Side-chain changes in a minibinder for 6,7-dimethyl-8-ribityllumazine synthase

The binder covers a patch of 6,7-dimethyl-8-ribityllumazine synthase formed by two helical stretches and neighboring loops. Leucine, methionine and isoleucine side chains lie there among charged and polar ones, facing two helices of the 87-residue minibinder.

Target sequence: MAIFEGSFTTASNLKVGIVVARFNDLITNKILSGCLDCLKRHGLDTSETSETLDIVWVPGSFELPIAAKTLLKKSNYDVLISLGAVIRGETSHYDVVISEASKGIAQVSYDYDVPIIFGVLTTDSMQQALERAGIKNNLGWNYALQAIEMGSLIKNLN

Starting binder sequence: SPYAGYSEEEAQQAAEQVVWEAAAEYEEYRARGRPEDREFLRALEELTSDMVEDVGAAAETGNAEEVLAEGAEELERIRREHRRRNQ

Co-folded model of the target and the binder:
């Protein structure tokens, strides 16, 4: 019996891409900061000169899949992290954005054989979003942990 | 201090409300897209970002009254400066 697990001590060996939505940027900036803090504390170079981390900004969560796809065409990444924040409004727009973003990210991940963490916060209010973006916890940290685990796992399996 | 006599829980809730108020005001003015609001937006963004961190930490450090007092004063300073510039 073989057991395969990701490693948290070899994160410095990973090339990571982050695609992040500007819509609700008060939230997505805080989530991104949580991701970067986690990556840095696990040994990834998060400096402006890093060759193992790329960040791409897009207008909104609907654009996350095309940006992820384009980034994967450009370079070989061990894992991507997709970041966004969608707060329920008065219309079905909320459900459409979430559905298309999640389906698109999953499809890109499968098409390129690269794990992509789906870090799109979906909340009913700005209060809930702020709580999850720093007041009570920062989910960006958890998304980065998932990226380290999945990136290293898939790398080890190949 | 206008917040003397607040319990830790009361101060925490009030500090969170300052964050929500600053964030709401940021989104309102950002939606207008006016260039003359850029400094106001920058100040609100900085305050919100700093207070999210400080309010989050206050649950463990027990300094919610200090966070509240400083945050509320800074929000009012930002609002006063914005009103002054739009005369």

All structures and effects here come from a computer model's assessment of the interface, not from measurement. Each mutant is made from and compared with the template, meaning the best design so far, initially the starting binder.

1. What does p.Ala23Gln do in the binder's first helix? Prediction: Computed binding goes down, and the template stays. Ala23 only grazes target Leu26, Met126 and Leu130. The mutant cannot be placed reliably on the target, but a longer, polar side chain plausibly fits badly in this hydrophobic spot.

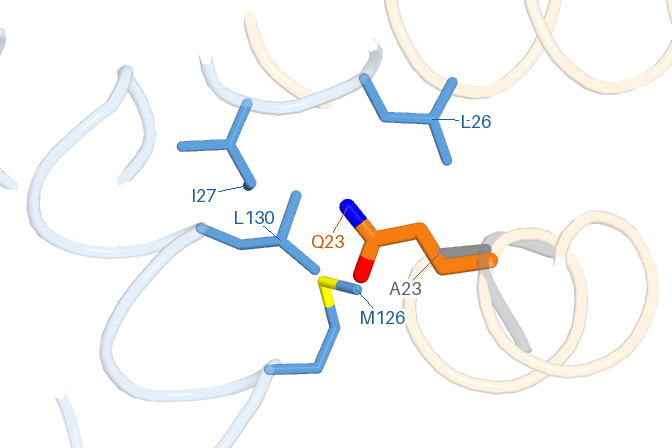
The p.Ala23Gln mutant is overlaid on the template, with the old side chain gray, the new one orange, and target Leu26, Ile27, Met126 and Leu130 blue. Here and below, any dashes link polar atoms that lie close in one sampled model; some don't hold up in repeat predictions, and the text doesn't count them.

2. How do p.Glu45Leu and p.Val52Leu fare together in the second helix? Prediction: They give a poorer predicted binder, and neither is kept. In the template, Glu45 rests on target Leu26 near Asp25, while Val52 nestles against target Lys30, Gly134 and Ile135. The mutant has no dependable modelled arrangement, and the effects of the two changes cannot be separated.

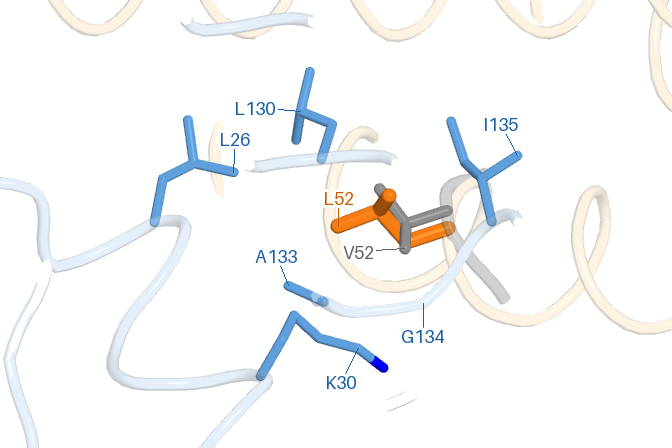
The p.Val52Leu change is shown among target Leu26, Lys30, Leu130, Gly134 and Ile135.

3. What about p.Glu45Phe? Prediction: Computed binding goes up sharply, and this mutant becomes the template. Glu45 holds its negative charge close to that of target Asp25. Phe45 keeps the contact with target Leu26 and also lies against Asp25 and Asn29. The gain probably combines relief of charge repulsion with the broad packing surface of a ring.

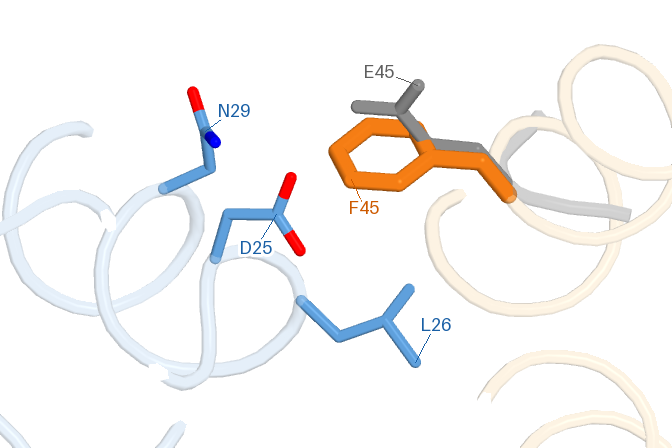
The p.Glu45Phe change is shown beside target Asp25, Leu26 and Asn29.

4. What follows from p.Tyr26Phe in the first helix with p.Gly56Thr in the second? Prediction: The pair is computed to be strongly unfavorable and is dropped. Binder Tyr26 hydrogen-bonds to target Asp25 and leans on Leu26, while binder Gly56 just brushes target Gly134 and Ile135. Losing the tyrosine hydroxyl could matter, as could crowding the target loop with threonine. Neither change is tested alone, and the mutant's placement is uncertain.

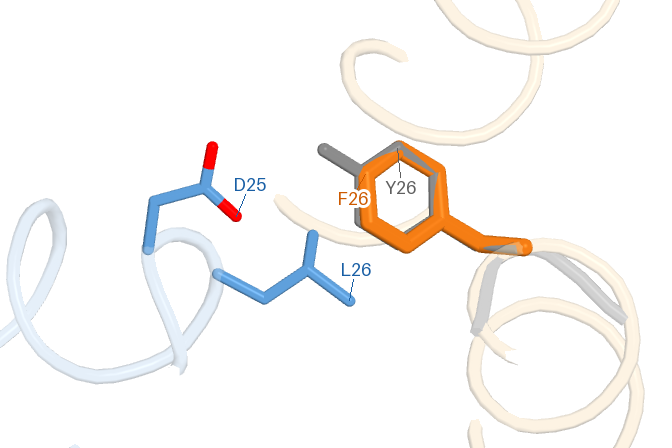
An overlay on the template shows p.Tyr26Phe beside target Asp25 and Leu26.

5. How does p.Phe45Leu compare with the template? Prediction: It is a poorer predicted binder, so phenylalanine stays. Leu45 still touches target Leu26 but gives up the ring's contacts with Asp25 and Asn29. Hydrophobicity alone seems insufficient here, since the smaller, branched side chain covers less of the target helix.

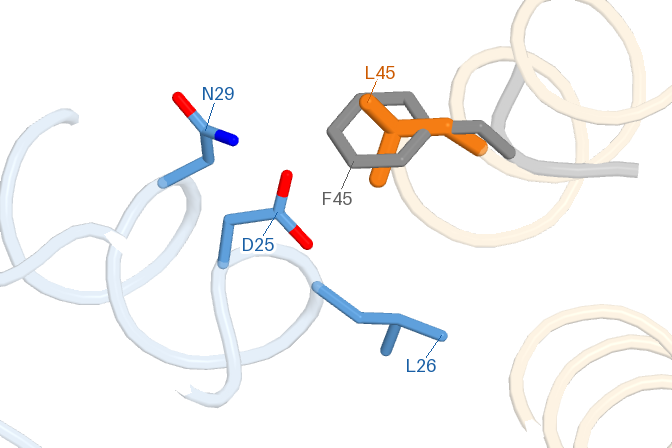
Target Asp25, Leu26 and Asn29 are drawn around p.Phe45Leu.

6. Does p.Gln17Glu, in the first helix, alter anything? Prediction: Computed binding is about the same, and the change is not kept. Neither side chain makes a lasting contact with the target, which probably explains the tolerance. Elsewhere, binder Val19 gains contact with target Ile135 and binder Ala23 with target Met126, without evident benefit.

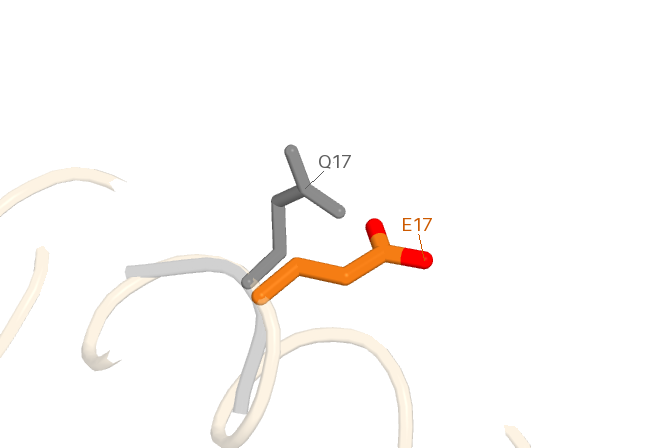
The p.Gln17Glu change is shown with no target residue near enough to draw.

7. What happens with p.Phe45Tyr? Prediction: The change is computed to be roughly neutral, and the template keeps Phe45. Tyrosine preserves the packing against target Asp25 and Leu26 and hydrogen-bonds to Asn29. Binder Val19 and Ala23 gain the same contacts as in the previous mutant, and binder Ser49 adds a hydrogen bond to target Lys30. The shared ring appears to matter most, perhaps because the extra hydrogen bonds merely replace ones made with water.

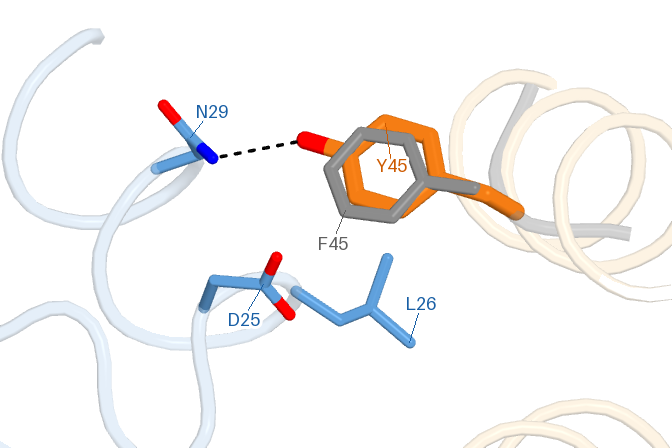
The p.Phe45Tyr change appears next to target Asp25, Leu26 and Asn29.

8. What is the effect of p.Phe45Lys with p.Val52Trp? Prediction: Computed binding goes down steeply, and both are discarded. No trustworthy complex emerges. Lysine removes the ring that covers target Asp25, Leu26 and Asn29, and tryptophan may be too bulky for valine's place by target Lys30, Gly134 and Ile135. Either or both could be responsible.

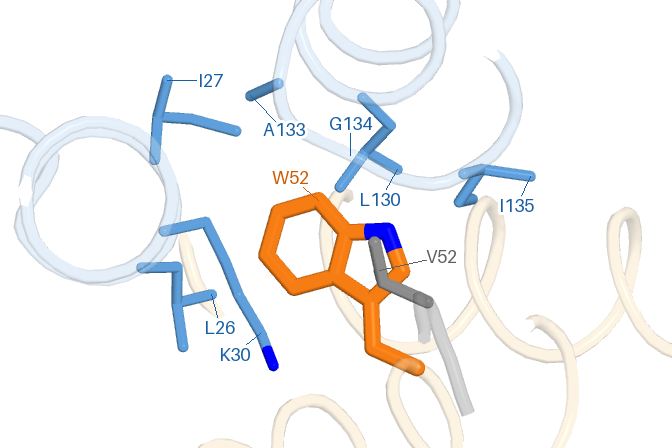
The p.Val52Trp change is shown among target Leu26, Lys30, Leu130, Gly134 and Ile135.

9. How does p.Trp20Phe fare in the first helix? Prediction: This is a much better predicted binder and becomes the template. Trp20 lies against target Gln127, whereas Phe20 also reaches target Leu130 and Ile135. The smaller, wholly nonpolar ring seems to settle more easily against these hydrophobic side chains.

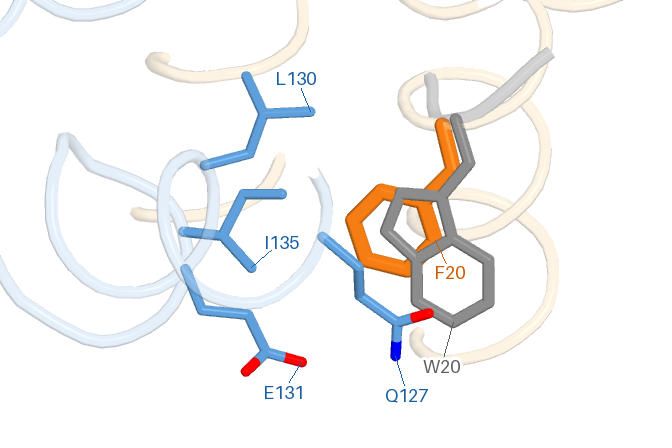
Target Gln127, Leu130, Glu131 and Ile135 are drawn around p.Trp20Phe.

10. What does p.Val55Met do in the second helix? Prediction: It is computed to be highly unfavorable, so valine stays. Both side chains touch target Ile135. In the mutant, however, binder Phe20 loses its contact with that isoleucine, and binder Ser49 loses its backbone hydrogen bond with target Lys30. The longer methionine may push neighboring parts of the interface apart.

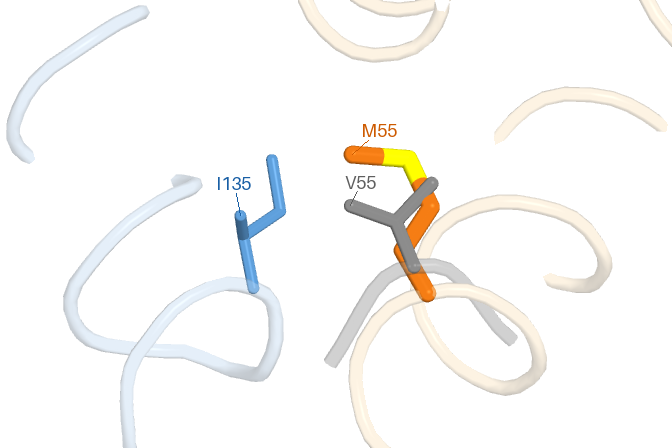
The p.Val55Met change is shown beside target Ile135.

11. And p.Ser49Lys, in the same helix? Prediction: Computed binding goes down, and serine is retained. The backbone hydrogen bond between binder Ser49 and target Lys30 gives way to simple packing against that residue. The lost bond is a likely cost, and bringing two lysines together may add to it.

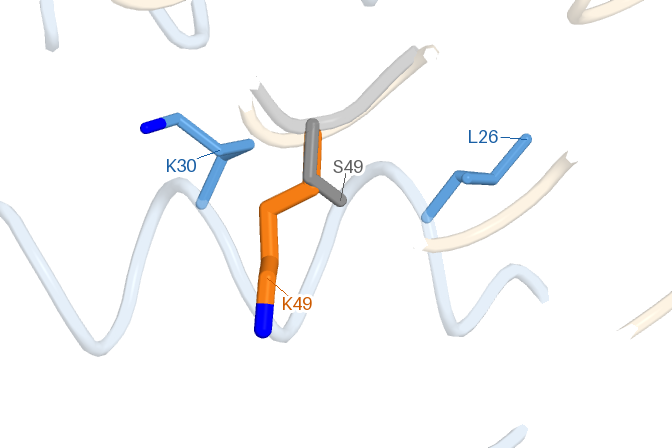
The p.Ser49Lys change appears next to target Leu26 and Lys30.

12. What comes of combining p.Ala23Gln and p.Phe45Met? Prediction: The result is a much poorer predicted binder, and the template stands. Ala23 lightly touches target Leu26 and Leu130, and Phe45 covers target Asp25, Leu26 and Asn29, but the mutant's contacts cannot be modelled reliably. Gln23 is unfavorable alone in the first mutant, and losing the ring may compound that, though methionine's share is unknown.

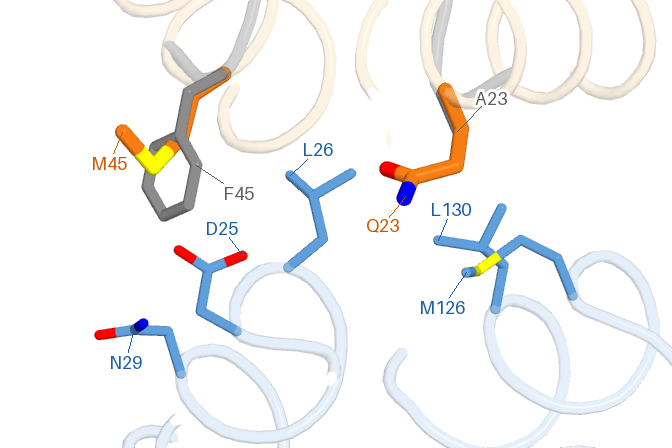
An overlay on the template shows p.Ala23Gln and p.Phe45Met with target Asp25, Leu26, Asn29, Met126 and Leu130.

13. What happens with p.Glu16Pro in the first helix? Prediction: Computed binding goes down markedly, so glutamate stays. Glu16 rests on target Ile135 and forms a salt bridge with target Lys136. Pro16 holds no persistent contact, and binder Val55 also loses touch with Ile135. Proline cannot donate a backbone hydrogen bond, so it may distort the helix besides removing the charge pair.

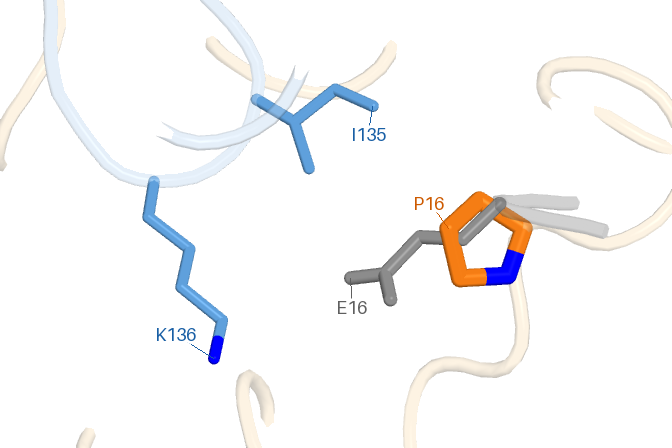
Target Ile135 and Lys136 are drawn beside p.Glu16Pro.

14. How do p.Arg30Lys in the first helix and p.Thr48Val in the second fare together? Prediction: The pair is computed to be favorable, and both enter the template. Binder Arg30 scarcely reaches target Asp25, whereas the lysine replacing it forms a salt bridge there. Val48 sits against target Leu26 as Thr48 does, but swaps a hydroxyl for a methyl group, which should suit a leucine neighbor. The gain could come from either change or both.

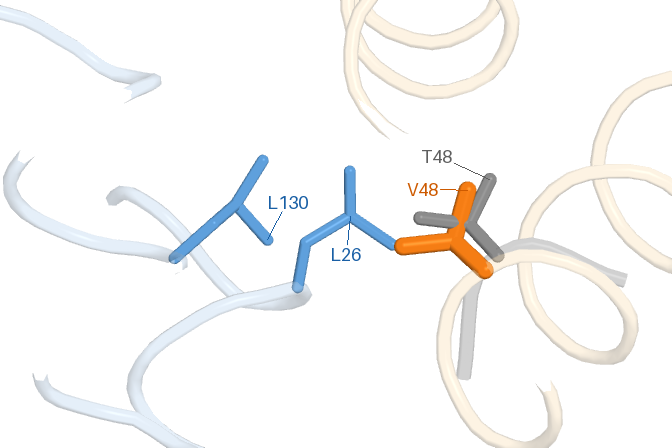
The p.Thr48Val change is shown with target Leu26 and Leu130.

15. What is the effect of p.Val52Tyr? Prediction: It makes a far poorer predicted binder and is not kept. Tyr52 retains valine's contacts with target Lys30, Gly134 and Ile135, and it both touches target Leu130 and hydrogen-bonds to its backbone. Yet binder Ser49 loses its backbone hydrogen bond with target Lys30. The large ring may wedge the second helix out of position, outweighing the added contacts.

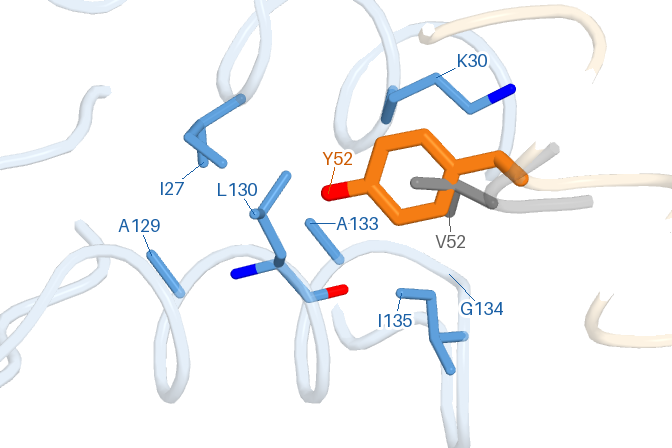
The p.Val52Tyr change is shown among target Ile27, Lys30, Leu130, Gly134 and Ile135.

16. What does p.Phe20His do? Prediction: It is computed to be strongly unfavorable, and phenylalanine stays. His20 touches and hydrogen-bonds to target Gln127 but lacks the contacts with target Leu130 and Ile135, and the binder sits differently on the target. Like tryptophan, histidine misses this hydrophobic pair, suggesting that reaching it matters more than a polar bond to Gln127.

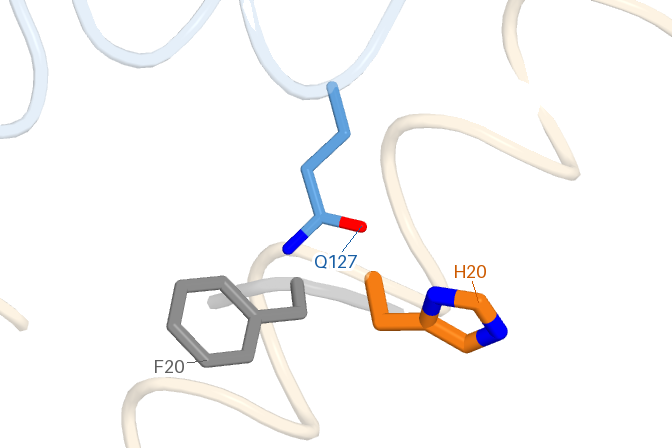
The p.Phe20His change is shown beside target Gln127, with the template overlaid on the mutant.

The best design overall is mutant 14, which carries p.Trp20Phe, p.Arg30Lys, p.Glu45Phe and p.Thr48Val. It is a much better predicted binder than the starting design, and its interface is modelled with confidence.

Final binder sequence: SPYAGYSEEEAQQAAEQVVFEAAAEYEEYKARGRPEDREFLRALFELVSDMVEDVGAAAETGNAEEVLAEGAEELERIRREHRRRNQ

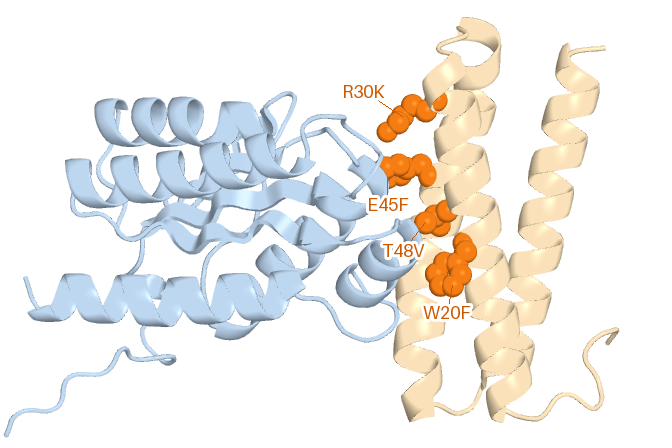
The whole final complex shows the target in pale blue and the binder in pale orange, with side chains that differ from the start as orange spheres.

What does this target want from a binder? The predictions favor nonpolar cover for two hydrophobic areas. Around target Leu26, they favor an aromatic ring, phenylalanine or tyrosine, at binder position 45, accompanied in the best design by Tyr26 and Val48. Around target Leu130 and Ile135, they favor phenylalanine at binder position 20 and compact valines at 52 and 55, with a small alanine at 23 between the two areas.

Polar contacts border this core. Binder Tyr26 and Lys30 engage target Asp25, binder Ser49 and Glu53 engage target Lys30, and binder Glu16 pairs with target Lys136. Of these, only Ser49 and Glu16 are tested by single changes, and both are preferred to their replacements.

The predictions argue against glutamate or leucine at binder position 45, tryptophan or histidine at 20, glutamine at 23, lysine at 49 and proline at 16. They also disfavor extra bulk at 52 and 55, where a larger side chain can keep its own contacts while its neighbors lose theirs.